The surface covered by this binder ran from a proline-bearing loop, across hydrophobic side chains on beta strands, to a glycine-rich loop and nearby helices. It belonged to a BFN domain-containing protein from Natrialba, and the binder was a three-helix miniprotein of 70 residues. Every structure and binding effect here came from computation rather than measurement at the bench.

The target sequence: MQAAIDAVRVAGTPQGPVPVVVLDIDGEDDVVPIFIGFTEATSIARGLEAEDIGRPLTHDLLLDVIEELGSRIDRVVVTEIEDRDDGQGGTYLADLYVETPRGETVIDARPSDSLALAARTNASIEVSDAVFEDSRDDSEKFDQLEDIRNVSGDL

The starting binder: SRERRERLLRRFEEVAAEIMSGRLSPREKRRALRELRQLFIELVEEGDWSGPEFMRIIRMLRAAIEKANQ

Folding the sequences together gives this model.
Amino acid sequence: MQAAIDAVRVAGTPQGPVPVVVLDIDGEDDVVPIFIGFTEATSIARGLEAEDIGRPLTHDLLLDVIEELGSRIDRVVVTEIEDRDDGQGGTYLADLYVETPRGETVIDARPSDSLALAARTNASIEVSDAVFEDSRDDSEKFDQLEDIRNVSGDL
Amino acid sequence: SRERRERLLRRFEEVAAEIMSGRLSPREKRRALRELRQLFIELVEEGDWSGPEFMRIIRMLRAAIEKANQ
């Protein structure tokens, strides 16, 4: 299923705010939320902004290296890992498709890192049907949350 | 790592269950809750949690805090 990064938001918890990246799914009203760490969330949010950045983040450097090696990121596919016998979901990985001078290669990566790269390159984002069915949620739950870019630059 | 993530989640579930059991002394509950909060921070740092699984983690945290305050 084709997807896009809708927002990086902050959900309240009894232990404080936790970032969530929200994937909008083409042709669907429901979204796919992925709960991530602050470092990764900040990187995704900065990648979505088309602004001059005084110092490169790790994902900026990684992209620079990929490009200097004559390669590009083609697409990201968020996939399912079966983590539990009871089928209660779990942790997801991504397949990072990289076009190289020798042909295409696929790298297993975290969804958060892959989305940070996709935010910088306009690479297409896909979510497997299985991830959508297991992780789909009401967009209204996330639309009410504060965008991480509005909370503070101190995050 | 996947192994660390699984270990953290198992420990988080164990500590939450101990709090929910009602068998801890007040001092033991305070120690367990402090550990549970620390485990939650580490779980967030591991990242890339599915919505359903992370909402389950949040619900366990809320329940344990409420139980510890009884």
């Amino acid at each position: 299923m084709q997807a896009a990064i809708d927002a990086v938001r902050v959900a309240g918890t009894p232990q404080g705010p936790v970032p969530v990246v929200v994937l909008d799914i083409d042709g669907e009203d429901d979204v796919v939320p992925i709960f991530i760490g602050f470092t990764e969330a900040t990187s995704i949010a900065r990648g979505l902004e088309a602004e001059d950045i005084g110092r490169p983040l790790t994902h900026d450097l990684l992209l620079d290296v990929i490009e200097e090696l004559g390669s590009r990121i083609d697409r990201v596919v968020v996939t399912e890992i079966e983590d539990r016998d009871d089928g209660q979901g779990g942790t997801y990985l991504a397949d990072l498709y990289v076009e190289t001078p020798r042909g295409e290669t696929v790298i297993d990566a975290r969804p958060s890192d892959s989305l940070a790269l996709a935010a910088r390159t306009n690479a297409s984002i896909e979510v497997s049907d299985a991830v959508f069915e297991d992780s789909r949620d009401d967009s209204e739950k996330f639309d009410q949350l504060e965008d991480i870019r509005n909370v503070s630059g101190d995050l | 790592s996947r192994e660390r993530r699984e270990r953290l989640l198992r420990r988080f579930e164990e500590v939450a269950a101990e709090i929910m059991s009602g068998r801890l002394s007040p001092r033991e509950k305070r120690r367990a809750l402090r550990e549970l909060r620390q485990l939650f921070i580490e779980l967030v740092e591991e990242g890339d949690w599915s919505g359903p699984e992370f909402m389950r983690i949040i619900r366990m945290l809320r329940a344990a805090i409420e139980k510890a305050n009884q």

At the outset, the binder's second and third helices lay against target Thr13, Pro14, Gln15 and Val18. The loop between those helices paired its backbone with target Phe35 and Gly90, while the first helix reached target Asp83 and Thr91.

We began with R37Y+F40M+W49H+F54L, and predicted affinity fell steeply. In helix 2, Arg37 had hydrogen-bonded to target Pro14 and Gln15, and Phe40 had covered target Thr13, Gln15 and Val18. The binder's loop residue Trp49 had paired backbones with target Phe35, and Phe54 in helix 3 had touched target Val18 and Phe35. The variant could not be placed reliably, and no single change could be blamed.

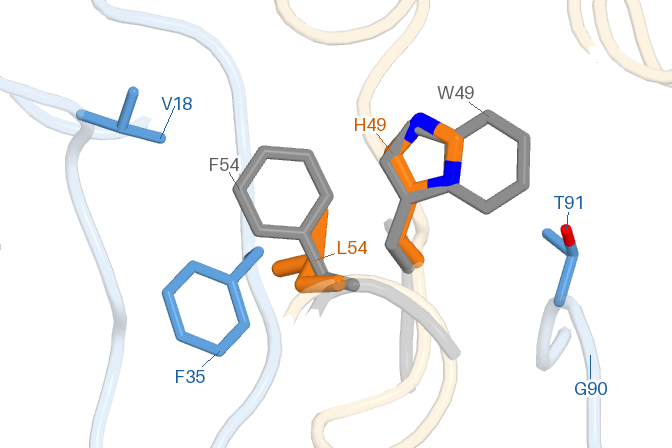
W49H+F54L overlaid on the earlier pose, with old side chains gray, new ones orange, and target Val18, Phe35, Gly90 and Thr91 blue. Here and below, any dashes link polar atoms that lie close in one sampled model; the discussion ignores those that don't recur across predictions.

Next, again from the starting design, W49L+S50T+E53Q+M60L was expected to reduce affinity. Binder Ser50 had hydrogen-bonded to target Gly90 and rested against Tyr92, whereas Glu53 and Met60 in helix 3 had made little or no contact. Disturbing the loop at positions 49 and 50 seemed the likelier cause, though the variant's pose was uncertain.

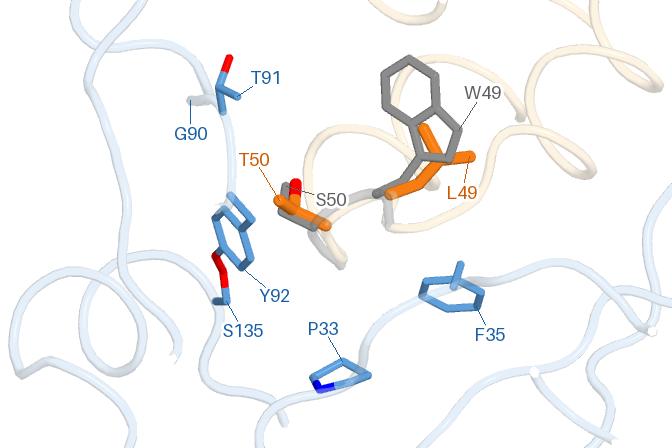
W49L+S50T beside target Phe35, Gly90, Thr91 and Tyr92.

R37H alone left predicted affinity about where it was. Histidine kept the hydrogen bond and packing with target Gln15 but lost arginine's bond to the Pro14 backbone, suggesting that this bond mattered little. The starting design remained the running best.

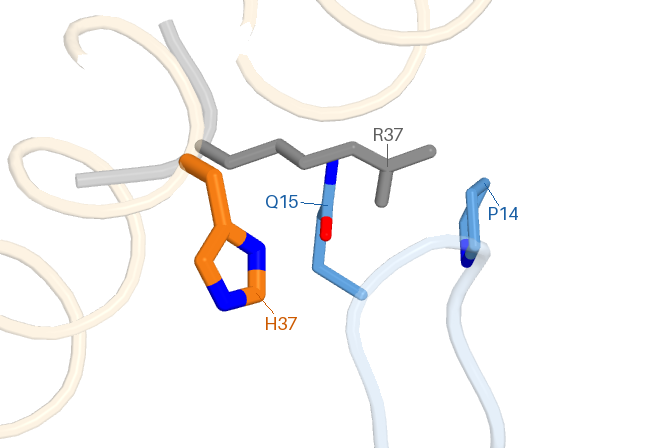
R37H beside target Pro14 and Gln15.

With P52E, predicted affinity dropped sharply. Binder Pro52, at the beginning of helix 3, had leaned on target Ser135. No dependable pose emerged for the glutamate, but its negative charge may have been repelled by neighbouring target Asp134. The change was discarded.

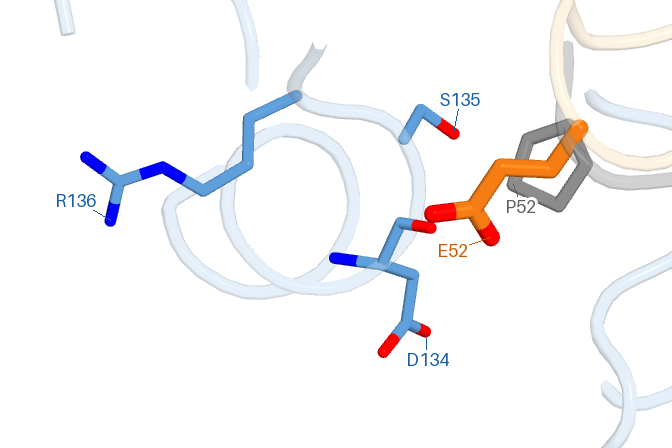
P52E overlaid on the earlier pose, near target Asp134, Ser135 and Arg136.

The following round, F54M, was expected to enhance affinity. Phenylalanine had touched target Val18 and Phe35, and methionine kept only Phe35. However, binder Asp48 gained a backbone hydrogen bond with target Tyr92, and binder Trp49 settled against target Thr91. A slimmer, flexible hydrophobic side chain perhaps let the loop seat more closely. This became the running best.

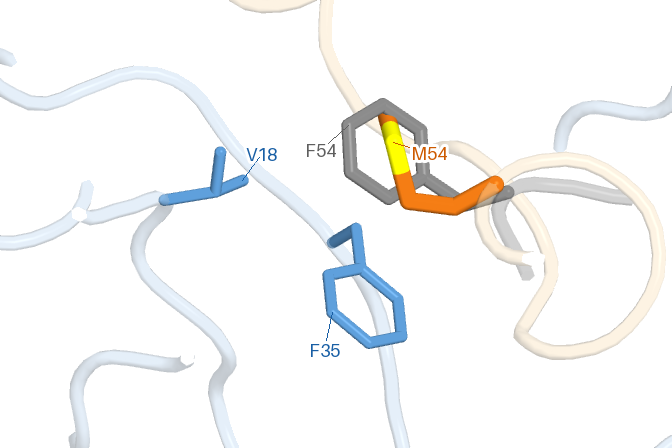
F54M beside target Val18 and Phe35.

On that background, P52R raised predicted affinity. Where proline had only grazed target Asp134, arginine formed a salt bridge with it and a hydrogen bond to its backbone. Binder Arg5 also gained a hydrogen bond to target Thr91. Taken with the glutamate result, this suggested a preference for positive charge at position 52, and Arg52 was carried forward with Met54.

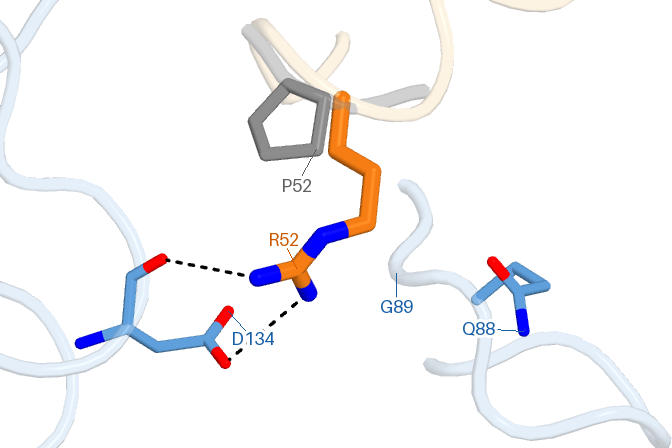
P52R with target Gln88, Gly89 and Asp134.

Then came R5A+E45K+G47K+M54G, with a large fall in predicted affinity. Alanine removed the helix 1 side chain that had bonded to target Glu82 and Thr91, and glycine removed the one resting on target Phe35. Lysines replaced binder Glu45, near target Glu40, and Gly47, whose flexibility may have suited the loop. Without a trustworthy pose these effects could not be separated, and none of the changes was kept.

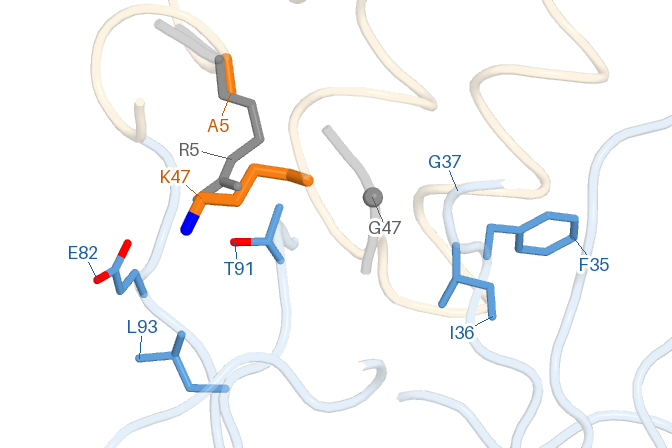
R5A+G47K with target Phe35, Ile36, Gly37, Glu82 and Thr91.

Tried by itself, E45K was expected to reduce affinity. Glu45, in helix 2, had sat near the like-charged target Glu40, so reversing its charge looked attractive. Yet lysine formed no salt bridge and merely brushed target Gly37 and Arg110, possibly trading one repulsion for another. Despite a new contact between binder Glu53 and target Gly89, the running best stood.

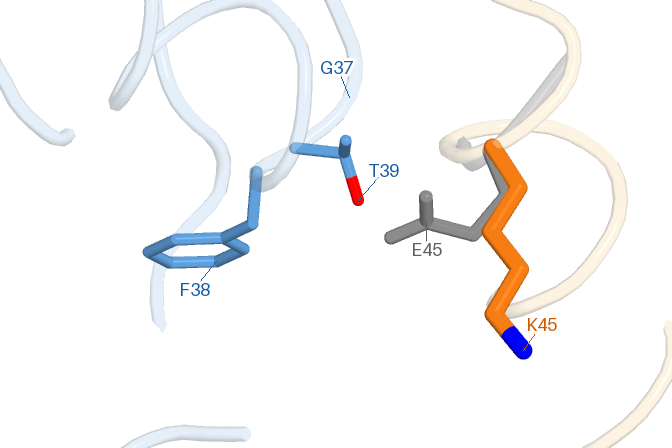
E45K near target Gly37, Phe38 and Thr39.

R62Y sent predicted affinity far down. In helix 3, tyrosine lay against target Pro14 as arginine had, but binder Leu61 lost its own contact with that proline. The rigid ring may have displaced its neighbour, although the contacts hardly explained so large a loss. Arg62 stayed.

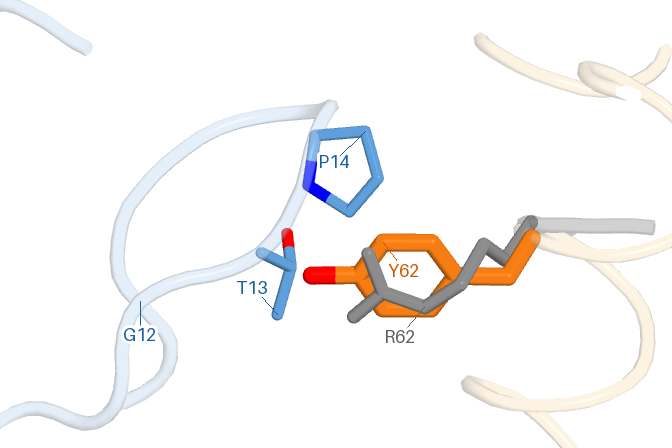
R62Y beside target Gly12, Thr13 and Pro14.

The combination I41Y+D48Y+E53R+R56Y was expected to reduce affinity greatly. Binder Asp48 had paired backbones with target Phe35 and Tyr92, nestled against Arg110 and Pro111, and hydrogen-bonded to Ser112. A small carboxylate suits the start of a helix like this one, and tyrosine probably could not substitute. But binder Ile41 had also touched target Gln15, and binder Glu53 had formed a salt bridge with target Arg84, close to binder Arg56. With no reliable pose, the cause remained open, and the set was dropped.

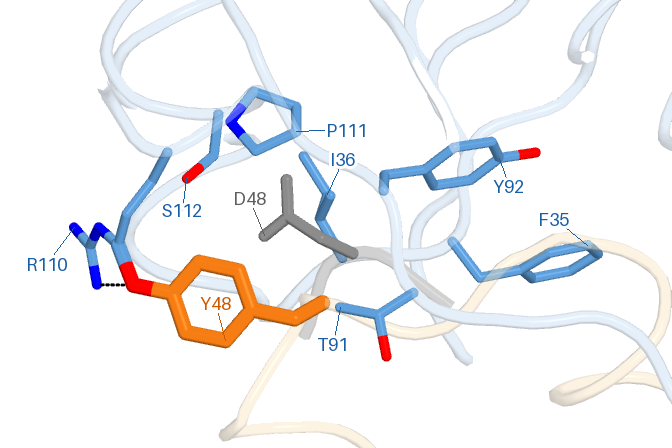
D48Y among target Phe35, Tyr92, Arg110, Pro111 and Ser112.

With E6D+S25P+I41D+E53L, predicted affinity rose. Binder positions 6 and 25 made no lasting target contact before or after. In helix 2, Asp41 preserved isoleucine's packing against target Gln15 and added a hydrogen bond, a natural match for an amide. In helix 3, Leu53 gave up the salt bridge to target Arg84, but lay across Gly89 and Gly90 and paired backbones with Gln88. Glycines leave a flat surface that leucine can cover. No change could be credited individually, and all four entered the running best.

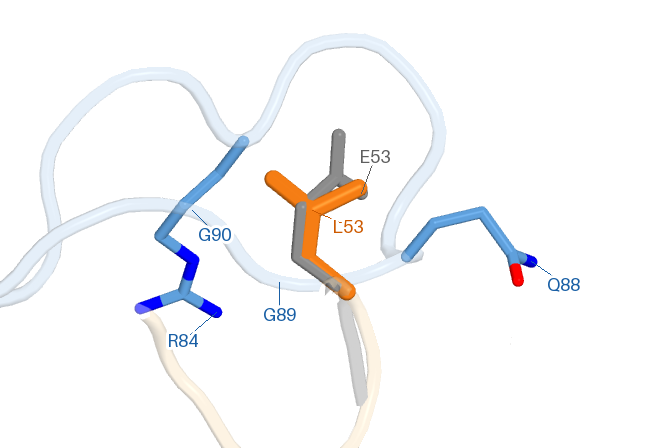
E53L with target Arg84, Gln88, Gly89 and Gly90.

D41N+V44I+G47A+L61F lowered predicted affinity. Binder Asn41 scarcely reached target Gln15, while Ile44 touched target Val18 as valine had. Binder Ala47 now met target Thr91, and Phe61 extended from target Pro14 to Gln15. Elsewhere, binder Asp48 exchanged its backbone bond with target Phe35 for packing against Ile34 and Ile36, and binder Arg5 exchanged its salt bridge with target Glu82 for a bond to the backbone. The added packing apparently did not repay the polar losses, so the set was left behind.

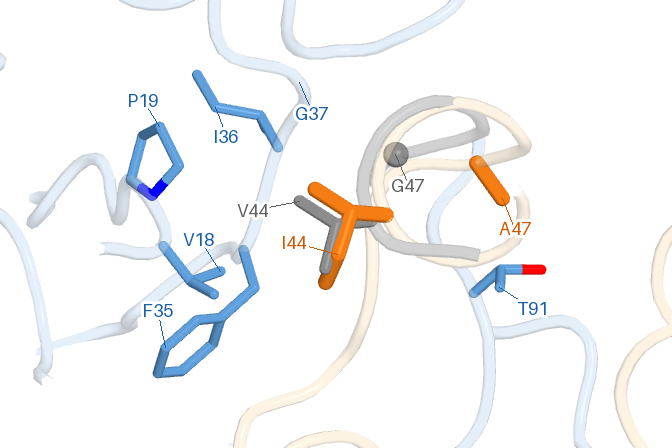
V44I+G47A with target Val18, Phe35, Ile36 and Thr91.

After D6E+D41Q+L43I+I65V, predicted affinity was essentially unchanged. Binder Glu6 gained a salt bridge to target Arg84 as binder Arg5 lost its bridge to target Glu82. Gln41 still lay against target Gln15, now bonding to its backbone, Ile43 stayed off the interface, and the shorter Val65 nearly lost touch with target Pro14. Gains and losses may have cancelled, and the running best held.

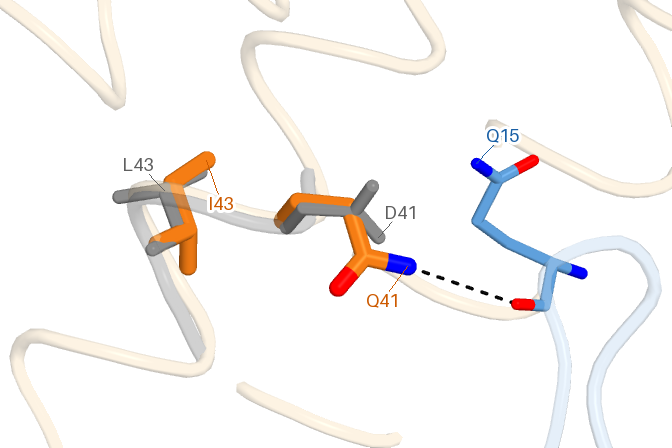
D41Q+L43I with target Gln15.

For R2H+R37H+G47V+D48F, predicted affinity fell heavily. Binder Arg2 had formed a salt bridge with target Glu82, and Arg37 had bonded to target Gln15, though histidine there had been tolerated earlier. In the loop, valine would restrict the backbone, and phenylalanine could not reproduce aspartate's side-chain bonding to target Ser112. That made the loop a plausible culprit, but no convincing pose was found, and nothing was retained.

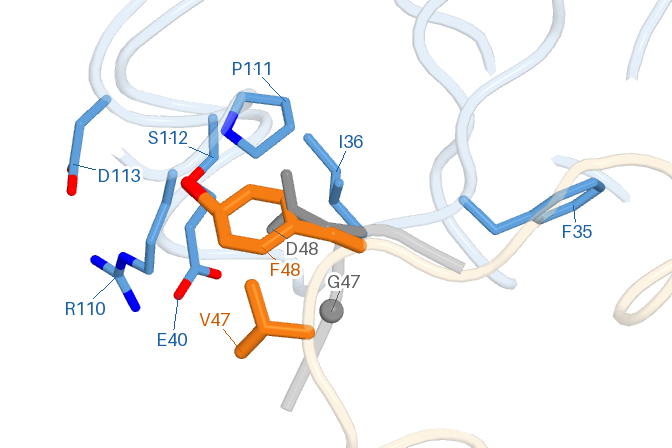
G47V+D48F among target Phe35, Ile36, Arg110, Pro111 and Ser112.

The single change S50Q was expected to reduce affinity severely. Serine had fitted against target Tyr92 while hydrogen-bonding to the Gly90 backbone. The glutamine variant had no well-defined placement, perhaps because this snug site lacked room for a longer side chain. The earlier set containing the branched Thr50 was consistent with that reading, and Ser50 remained.

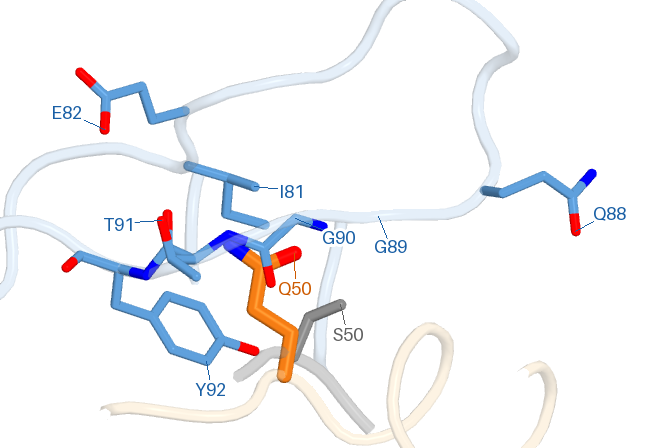
S50Q overlaid on the earlier pose, near target Gly89, Gly90, Thr91 and Tyr92.

With I65Y, predicted affinity fell. Near the end of helix 3, tyrosine maintained the contact with target Pro14 and added a hydrogen bond to Gln15. However, binder Asp41 lost its packing against that glutamine, and binder Asp48 lost its backbone bond with target Phe35. New contacts from binder Glu45 and Asp48 to target Gly37, Ile34 and Ile36 suggested that the larger ring had shifted the binder. The change was not adopted.

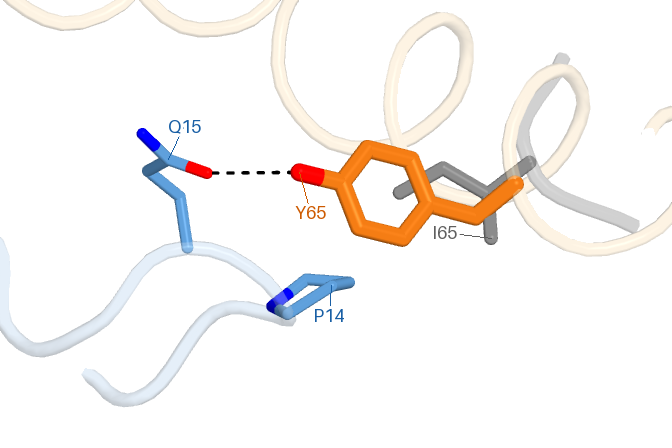
I65Y beside target Pro14 and Gln15.

The best design overall therefore carried E6D+S25P+I41D+P52R+E53L+F54M, and its predicted affinity was far above that of the start, with a confidently modelled interface.

Its sequence: SRERRDRLLRRFEEVAAEIMSGRLPPREKRRALRELRQLFDELVEEGDWSGRLMMRIIRMLRAAIEKANQ

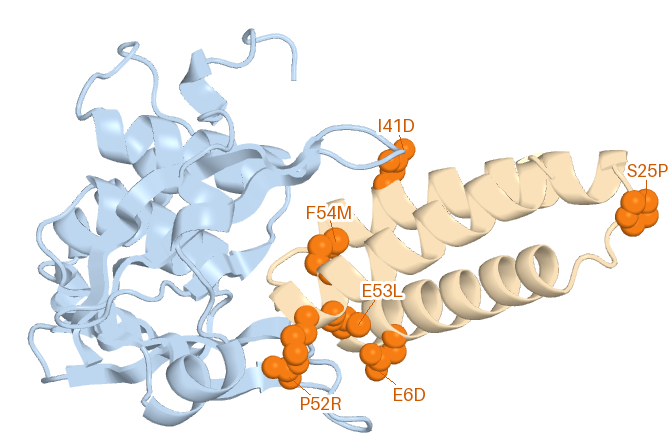
The whole final complex, with the target pale blue, the binder pale orange, and side chains that differ from the start as orange spheres.

So what did this target want from a binder? The predictions favored a loop at binder positions 48 to 50 that paired its backbone with target Phe35, Gly90 and Tyr92, with aspartate at 48 facing target Ser112 and a small serine at 50. Just beyond it, they favored arginine at 52 for target Asp134 and flexible, hydrophobic methionine at 54 for target Phe35. Leucine at 53 over the target's glycines and aspartate at 41 beside target Gln15 were supported only as part of a group. Around these, the best model kept hydrophobic binder residues at 40, 44, 58, 61 and 65 against the target's Thr13 to Val18 stretch, and arginines at 2 and 5 against target Glu82.

The predictions argued against glutamate at binder position 52, lysine at 45, glutamine at 50 and tyrosine at 62 or 65, and less directly against aromatic rings at 48. Extra contacts were not favored when they came with the loss of the backbone bond between binder Asp48 and target Phe35.